Side-chain changes in a minibinder against a DUF1033 family protein

The site considered here, on a DUF1033 family protein from Lactobacillales, posed a problem of mixed chemistry. One loop placed aromatic rings beside acidic side chains and exposed backbone, while a second patch presented proline, cysteine and leucine. A partner had to cover the nonpolar surfaces while compensating the polar groups for any water it displaced. All structures and binding outcomes described here were computed, and none was checked by experiment.

Target sequence: MFKVIETAGHDEPWWFFEDWEKMIVSTEEFDEIEEALCAYQALYQNFEDNYPEKREKGSCCVAFWNTVETDYCVPCECDLQIFHGIMIVDKKNQLVDLKGEERG

Starting minibinder, 68 residues: PPVSEEDLLRVKEILAPQRKIFAFYWSEEGGRPSVKFKVKKNGRLEKRAFDSDELDELLAFLKALIAQ

Structure prediction before any mutation:
Amino acid sequence: MFKVIETAGHDEPWWFFEDWEKMIVSTEEFDEIEEALCAYQALYQNFEDNYPEKREKGSCCVAFWNTVETDYCVPCECDLQIFHGIMIVDKKNQLVDLKGEERG
Amino acid sequence: PPVSEEDLLRVKEILAPQRKIFAFYWSEEGGRPSVKFKVKKNGRLEKRAFDSDELDELLAFLKALIAQ
């Protein structure tokens, strides 16, 4: 079982800071990795068409952003970048990496 | 010997009021255990993570953060 998770918030999806689940916009579950990859790629293409910045982590995790989309953090006294994330995880919320073929 | 989770929580309590660390916790989510921080540097929040086998790097980071 695999989950395709879309996030929106102050952290890229791969950080998993405390309460990261509050950034979840949607979750879709799939029995097969190929189905999850298809859904992941559809979301990926949609964001790539609309967002100028991206950073990938492995084969199944990406963040997209636009530098103008920020929130001001009063206690931090700075702007926080808003990131839109897409990732594939297993049922334990561990990132899926497809055999490490795209080595970092 | 590895740094205990209790020691890391104590570090969080000491450093958070000084506005140098805005998030700090130990987590196994995402596939590997790590200590994760949000720190303010040069007017921005930066994120850092140290795995359980990066103790020397973690200690060096904490010492530098406390000093300045």

The binder met the target mainly through three strands. Each mutant was made from the best design up to that point, termed the current lead, and was compared with it.

The first mutant carried Lys36Met, in the binder's second strand. The lysine had hydrogen-bonded to the backbone of target Trp15 and Phe16 and rested against Trp15 and Phe17. On this prediction, the change would weaken binding. The mutant could not be placed reliably on the target. Methionine offered a similarly flexible chain without the ammonium group, so loss of the backbone hydrogen bonds was a likely cause.

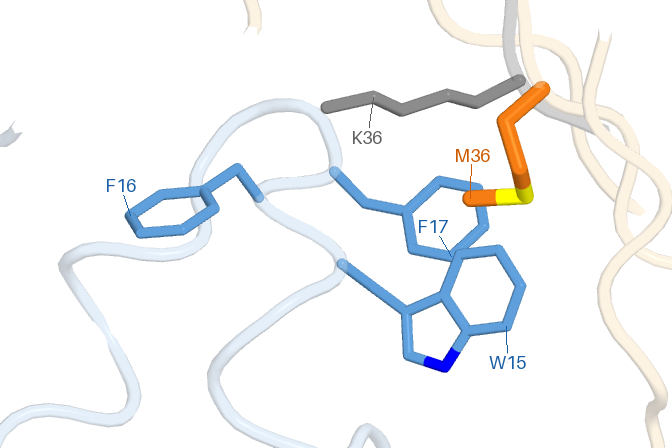
Lys36Met, laid onto the earlier design's pose, with the old side chain in gray, the new one in orange and target Trp15, Phe16 and Phe17 in blue. The close-ups each come from a single predicted structure, whose polar contacts are dashed; some don't hold up in repeat predictions, and the text doesn't count them.

Arg48Ala shortened a third-strand residue that had only grazed target Trp15. Predicted binding resembled that of the current lead. Alanine made the same marginal contact, suggesting that the arginine's length and charge contributed little. The change was not kept.

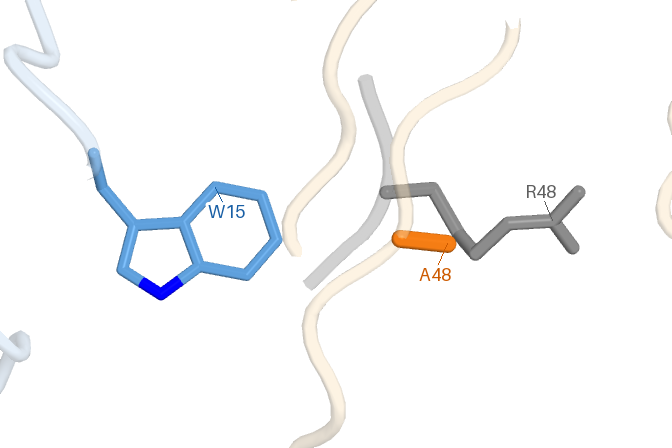
Arg48Ala in the binder, shown with target Trp15.

Tyr25Gln replaced a first-strand ring that had lain against target Phe17 and Glu18. The computed verdict was a greatly improved binder, and this mutant became the current lead. Glutamine preserved that packing and added a hydrogen bond to the Glu18 backbone, while binder Lys47 gained packing against target Asp11. The slimmer, more flexible side chain probably suited the loop because it could cover the same residues and also bring an amide up to the main chain.

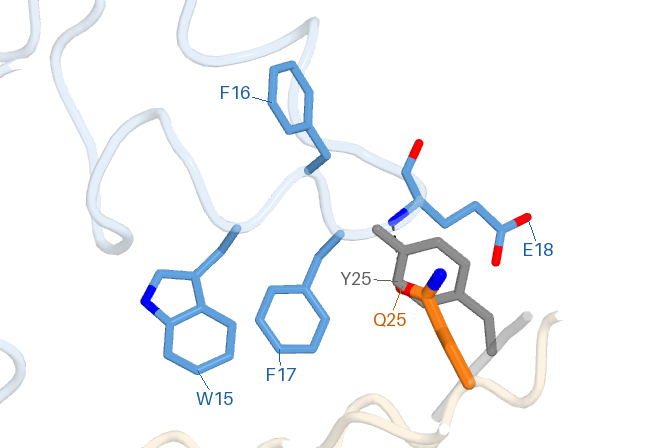
Tyr25Gln in the binder, shown with target Trp15, Phe16, Phe17 and Glu18.

With Gln25 in place, Ala23Thr enlarged a first-strand residue whose methyl group had touched target Phe17. The prediction pointed to a looser binder than the current lead. Threonine still touched Phe17, so the contacts alone did not explain the result. Its branched, partly polar side chain may have fitted the ring less comfortably.

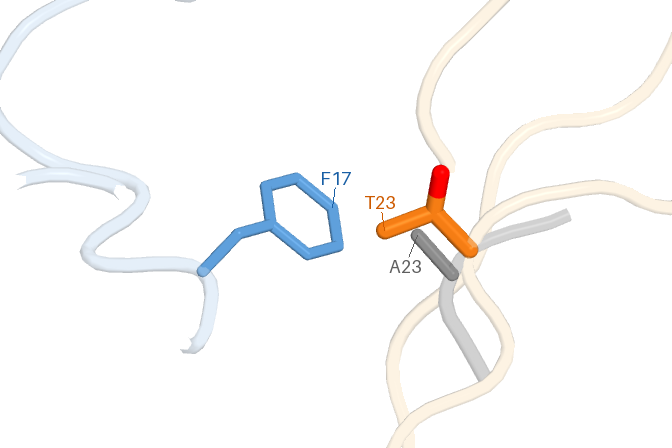
Ala23Thr in the binder, shown with target Phe17.

Lys36Met was next made in the Gln25 background, where the lysine bonded to the backbone of target Trp15 and Phe16 and leaned on Phe17. Modelled affinity worsened. Methionine lay against Trp15 and Phe17 but formed neither hydrogen bond. Elsewhere, binder Gln25 gained a hydrogen bond to the backbone of target Phe16, and binder Leu45 lost its contact with target Cys76. The new interactions apparently did not make up for those surrendered.

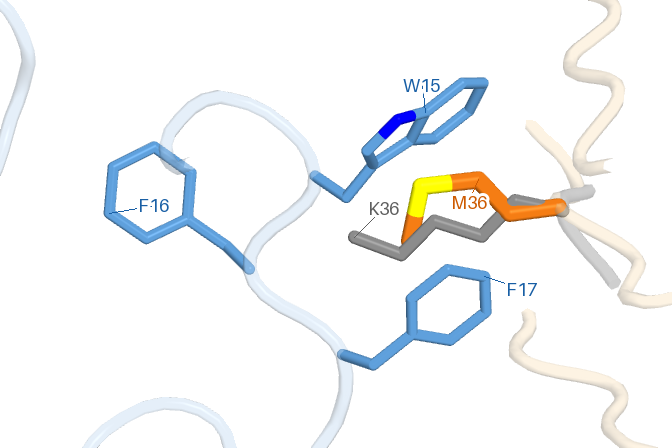
Lys36Met in the binder, shown with target Trp15, Phe16 and Phe17.

Lys36Trp put an indole in place of the same lysine, beside the target's aromatic loop. According to the prediction, this would make binding much weaker. No dependable bound arrangement emerged. Although the neighbouring rings might have offered stacking, the bulky, rigid indole probably could not reach the backbone as lysine had.

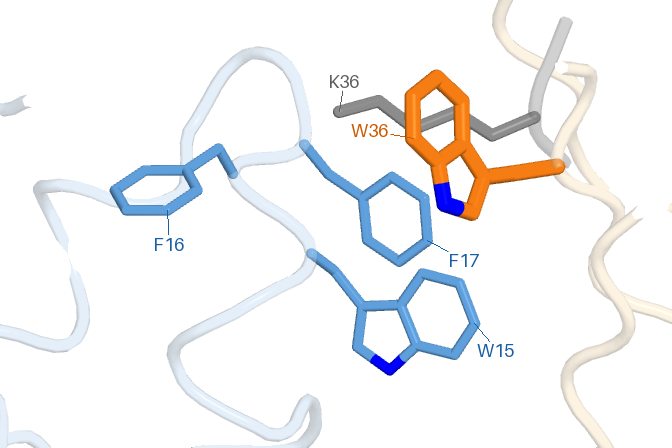
Lys36Trp in the binder, shown with target Trp15, Phe16 and Phe17.

Lys36Leu exchanged that backbone-bonded lysine for a shorter, branched hydrocarbon. Computed binding trailed far behind that of the current lead. Leucine settled against target Trp15 and Phe17 without hydrogen bonding to the loop. As with methionine, nonpolar contact with the rings appeared insufficient at this position.

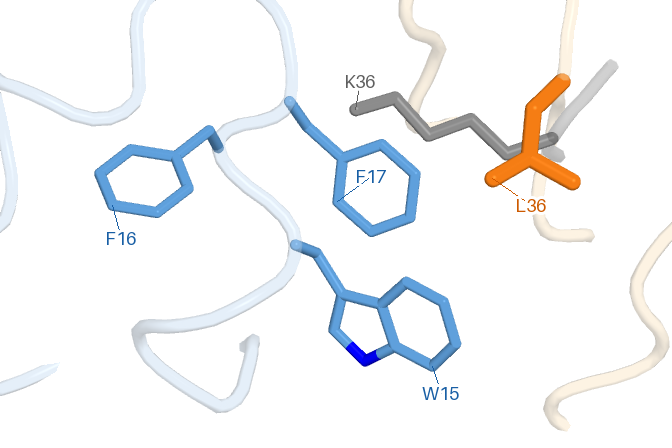
Lys36Leu in the binder, shown with target Trp15, Phe16 and Phe17.

Lys40Ser lay farther along the second strand, where the lysine had donated a hydrogen bond to the backbone of target Cys76. The mutant was predicted to be an impaired binder. Serine also bonded to that backbone, leaving no obvious explanation in the contacts. Lysine's longer reach, or its positive charge near an acidic stretch of the target, may have mattered.

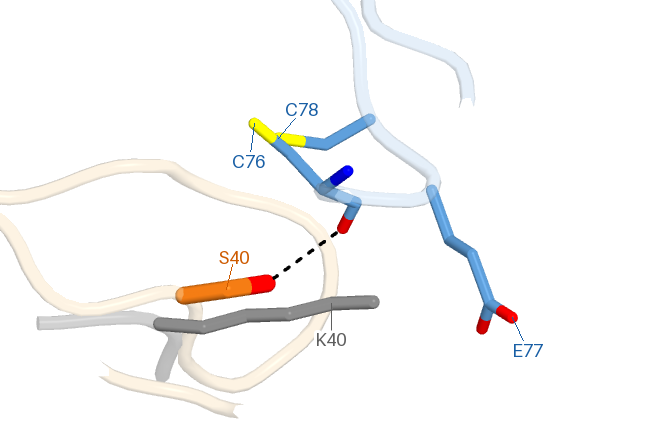
Lys40Ser in the binder, shown with target Cys76, Glu77 and Cys78.

Arg44Gln removed the charge from a third-strand residue that had brushed target Cys78. The mutant was expected to bind neither more tightly nor more loosely than the current lead, and was not adopted. Glutamine made no persistent contact with the target, which suggested that this peripheral touch was dispensable.

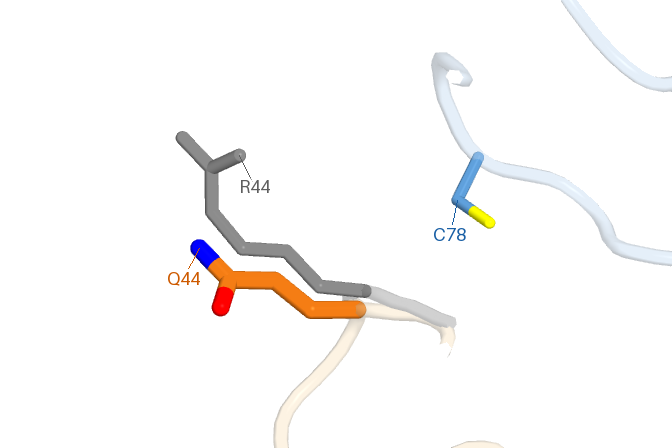
Arg44Gln in the binder, shown with target Cys78.

Phe37Pro altered a second-strand residue that had made only glancing contact with target Phe17. Predicted affinity fell sharply, and the complex could not be modelled with confidence. Proline, with its constrained backbone and missing amide hydrogen, probably distorted the strand carrying binder Lys36 and Lys38, the latter a salt-bridge partner of target Asp11. Removing the phenyl ring may also have unsettled the binder's fold.

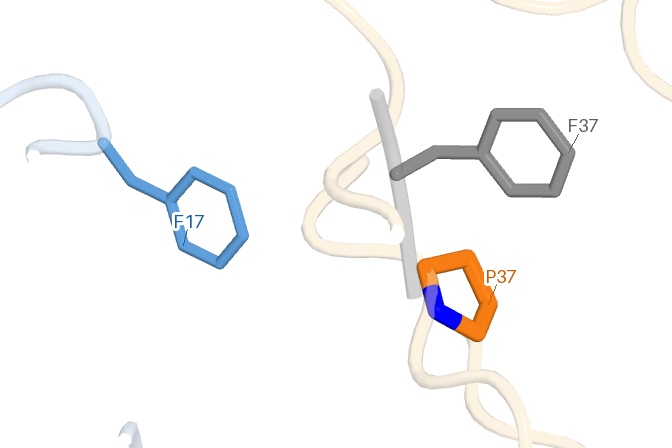
Phe37Pro in the binder, shown with target Phe17.

Leu58Ala trimmed a residue in the binder's second helix that had no sustained contact with the target. On this prediction, binding would become much stronger, and the mutant, carrying both Gln25 and Ala58, became the current lead. Alanine likewise stayed clear of the target, but binder Phe22 gained packing against target Pro75, as did binder Lys40 against target Cys76. The effect was presumably indirect. A smaller helix residue may have let the strands settle differently against the target, although the contacts did not establish a mechanism.

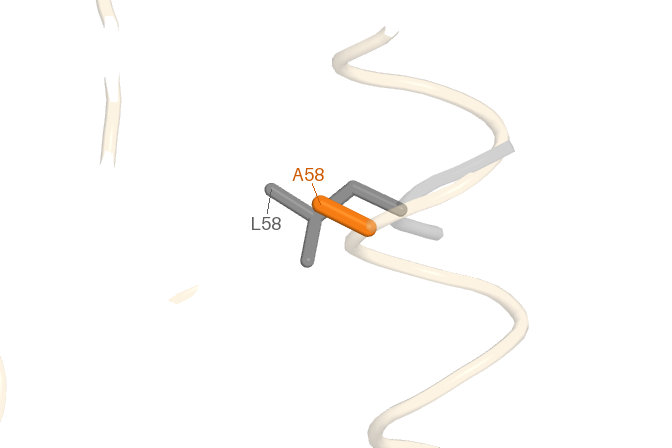
Leu58Ala in the binder, with no target residue near enough to be drawn.

Lys47Phe changed a third-strand lysine that had formed salt bridges with target Asp11 and Glu12, hydrogen-bonded to the His10 backbone, and lain against Asp11, Trp15 and Phe17. Modelled binding fell far short of the current lead's. No trustworthy placement was found for the mutant. Phenylalanine could in principle have met the aromatic residues, but it supplied neither a charge nor a side-chain hydrogen-bond donor, which likely accounted for the loss.

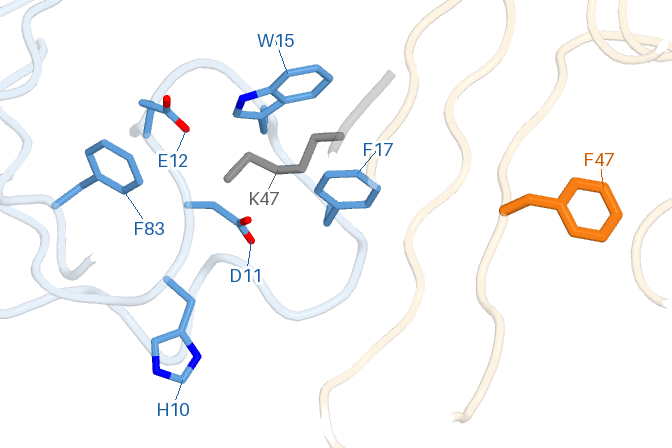
Lys47Phe, laid onto the earlier design's pose, with target His10, Asp11, Glu12, Trp15, Phe17 and Phe83.

Lys36Met was then made alongside Gln25 and Ala58. Here the lysine had bonded to the backbone of target Trp15 and Phe16 and contacted both Trp15 and Phe17. The computed verdict was a severely impaired binder. Its position on the target was uncertain, and the need for lysine's polar tip seemed to persist in this background.

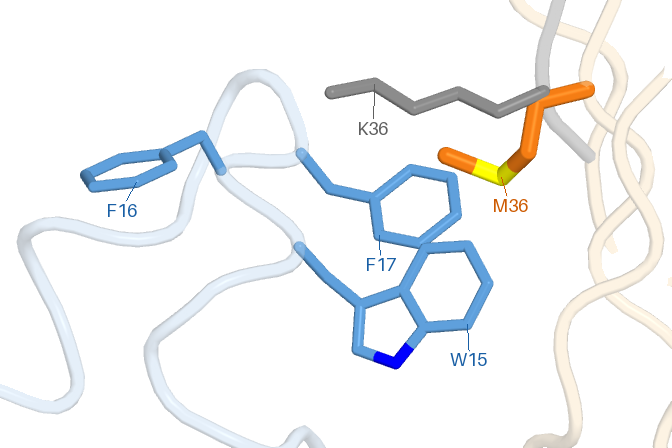
Lys36Met, laid onto the earlier design's pose, with target Trp15, Phe16 and Phe17.

Lys36Ile substituted a beta-branched side chain for the same link to the target loop. The prediction indicated a far looser binder than the current lead, with no well-defined binding mode. Because isoleucine is generally well suited to strands, lost reach and hydrogen bonding were likelier causes than a disrupted strand.

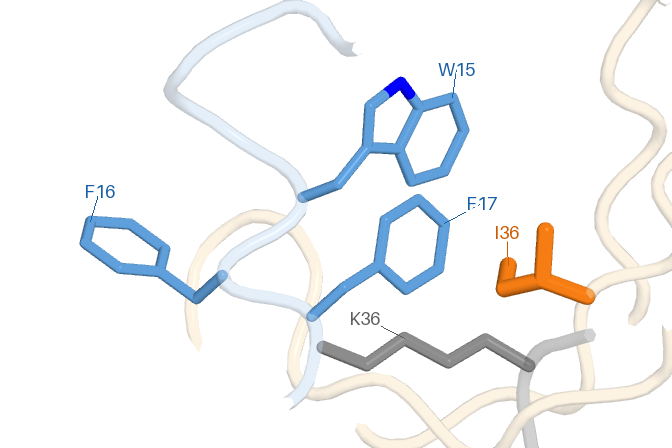
Lys36Ile in the binder, shown with target Trp15, Phe16 and Phe17.

Arg44Tyr placed a ring in the third strand, where the arginine of the current lead had no lasting contact with the target. Predicted affinity was maintained. Tyrosine only skimmed target Cys78, consistent with a position too peripheral to matter much, and the change was not carried forward.

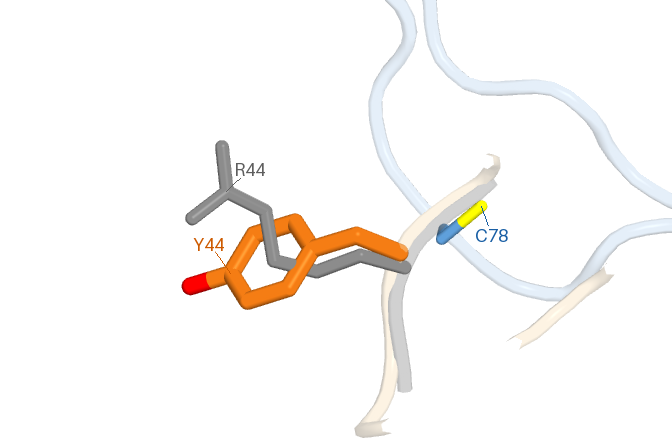
Arg44Tyr in the binder, shown with target Cys78.

Lys36Pro introduced a cyclic residue where lysine had engaged the backbone of target Trp15 and Phe16 and lain against Trp15 and Phe17. By this prediction, binding would be much weaker. No convincing complex was obtained. Proline could not supply lysine's hydrogen bonds and may also have bent the second strand.

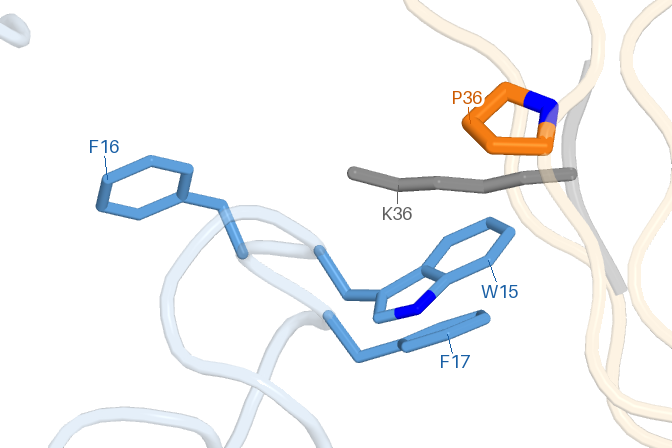
Lys36Pro, laid onto the earlier design's pose, with target Trp15, Phe16 and Phe17.

The highest-ranked design in the series carried Tyr25Gln and Leu58Ala, and was predicted to bind far better than the starting minibinder.

Final sequence: PPVSEEDLLRVKEILAPQRKIFAFQWSEEGGRPSVKFKVKKNGRLEKRAFDSDELDEALAFLKALIAQ

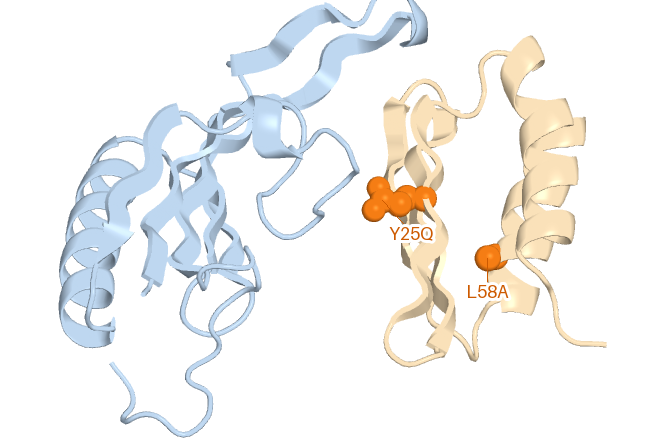
The whole final complex, with the target in pale blue, the binder in pale orange and the side chains that differ from the start as orange spheres.

Overall, the predictions favored long side chains that could lie against the target's aromatic loop and end in a polar group. Binder Lys36 reached the backbone of target Trp15 and Phe16, and methionine, leucine, isoleucine, tryptophan and proline all ranked below it. Binder Lys47 paired with target Asp11 and Glu12 while bonding to the His10 backbone. Binder Lys38, which was never varied, similarly combined a salt bridge to target Asp11 with packing against Phe17. At binder position 25, glutamine, which bonded to the backbone of target Glu18, was preferred to tyrosine, and at position 23 the small alanine was preferred to threonine against target Phe17.

At the second patch, the predictions favored lysine over serine at binder position 40, facing target Cys76. Binder Phe22 covered target Pro75 and Cys76, and binder Leu45 covered Cys76 and Leu80, while back at the loop binder Ala49 touched target Trp15. These nonpolar residues were not varied, so their requirements remained untested. Binder positions 44 and 48 tolerated the changes tried, whereas alanine was strongly preferred to leucine at position 58 despite lying away from the interface. The predictions argued against proline in the second strand and against trading Lys36 or Lys47 for hydrophobic residues, however aromatic the facing surface appeared.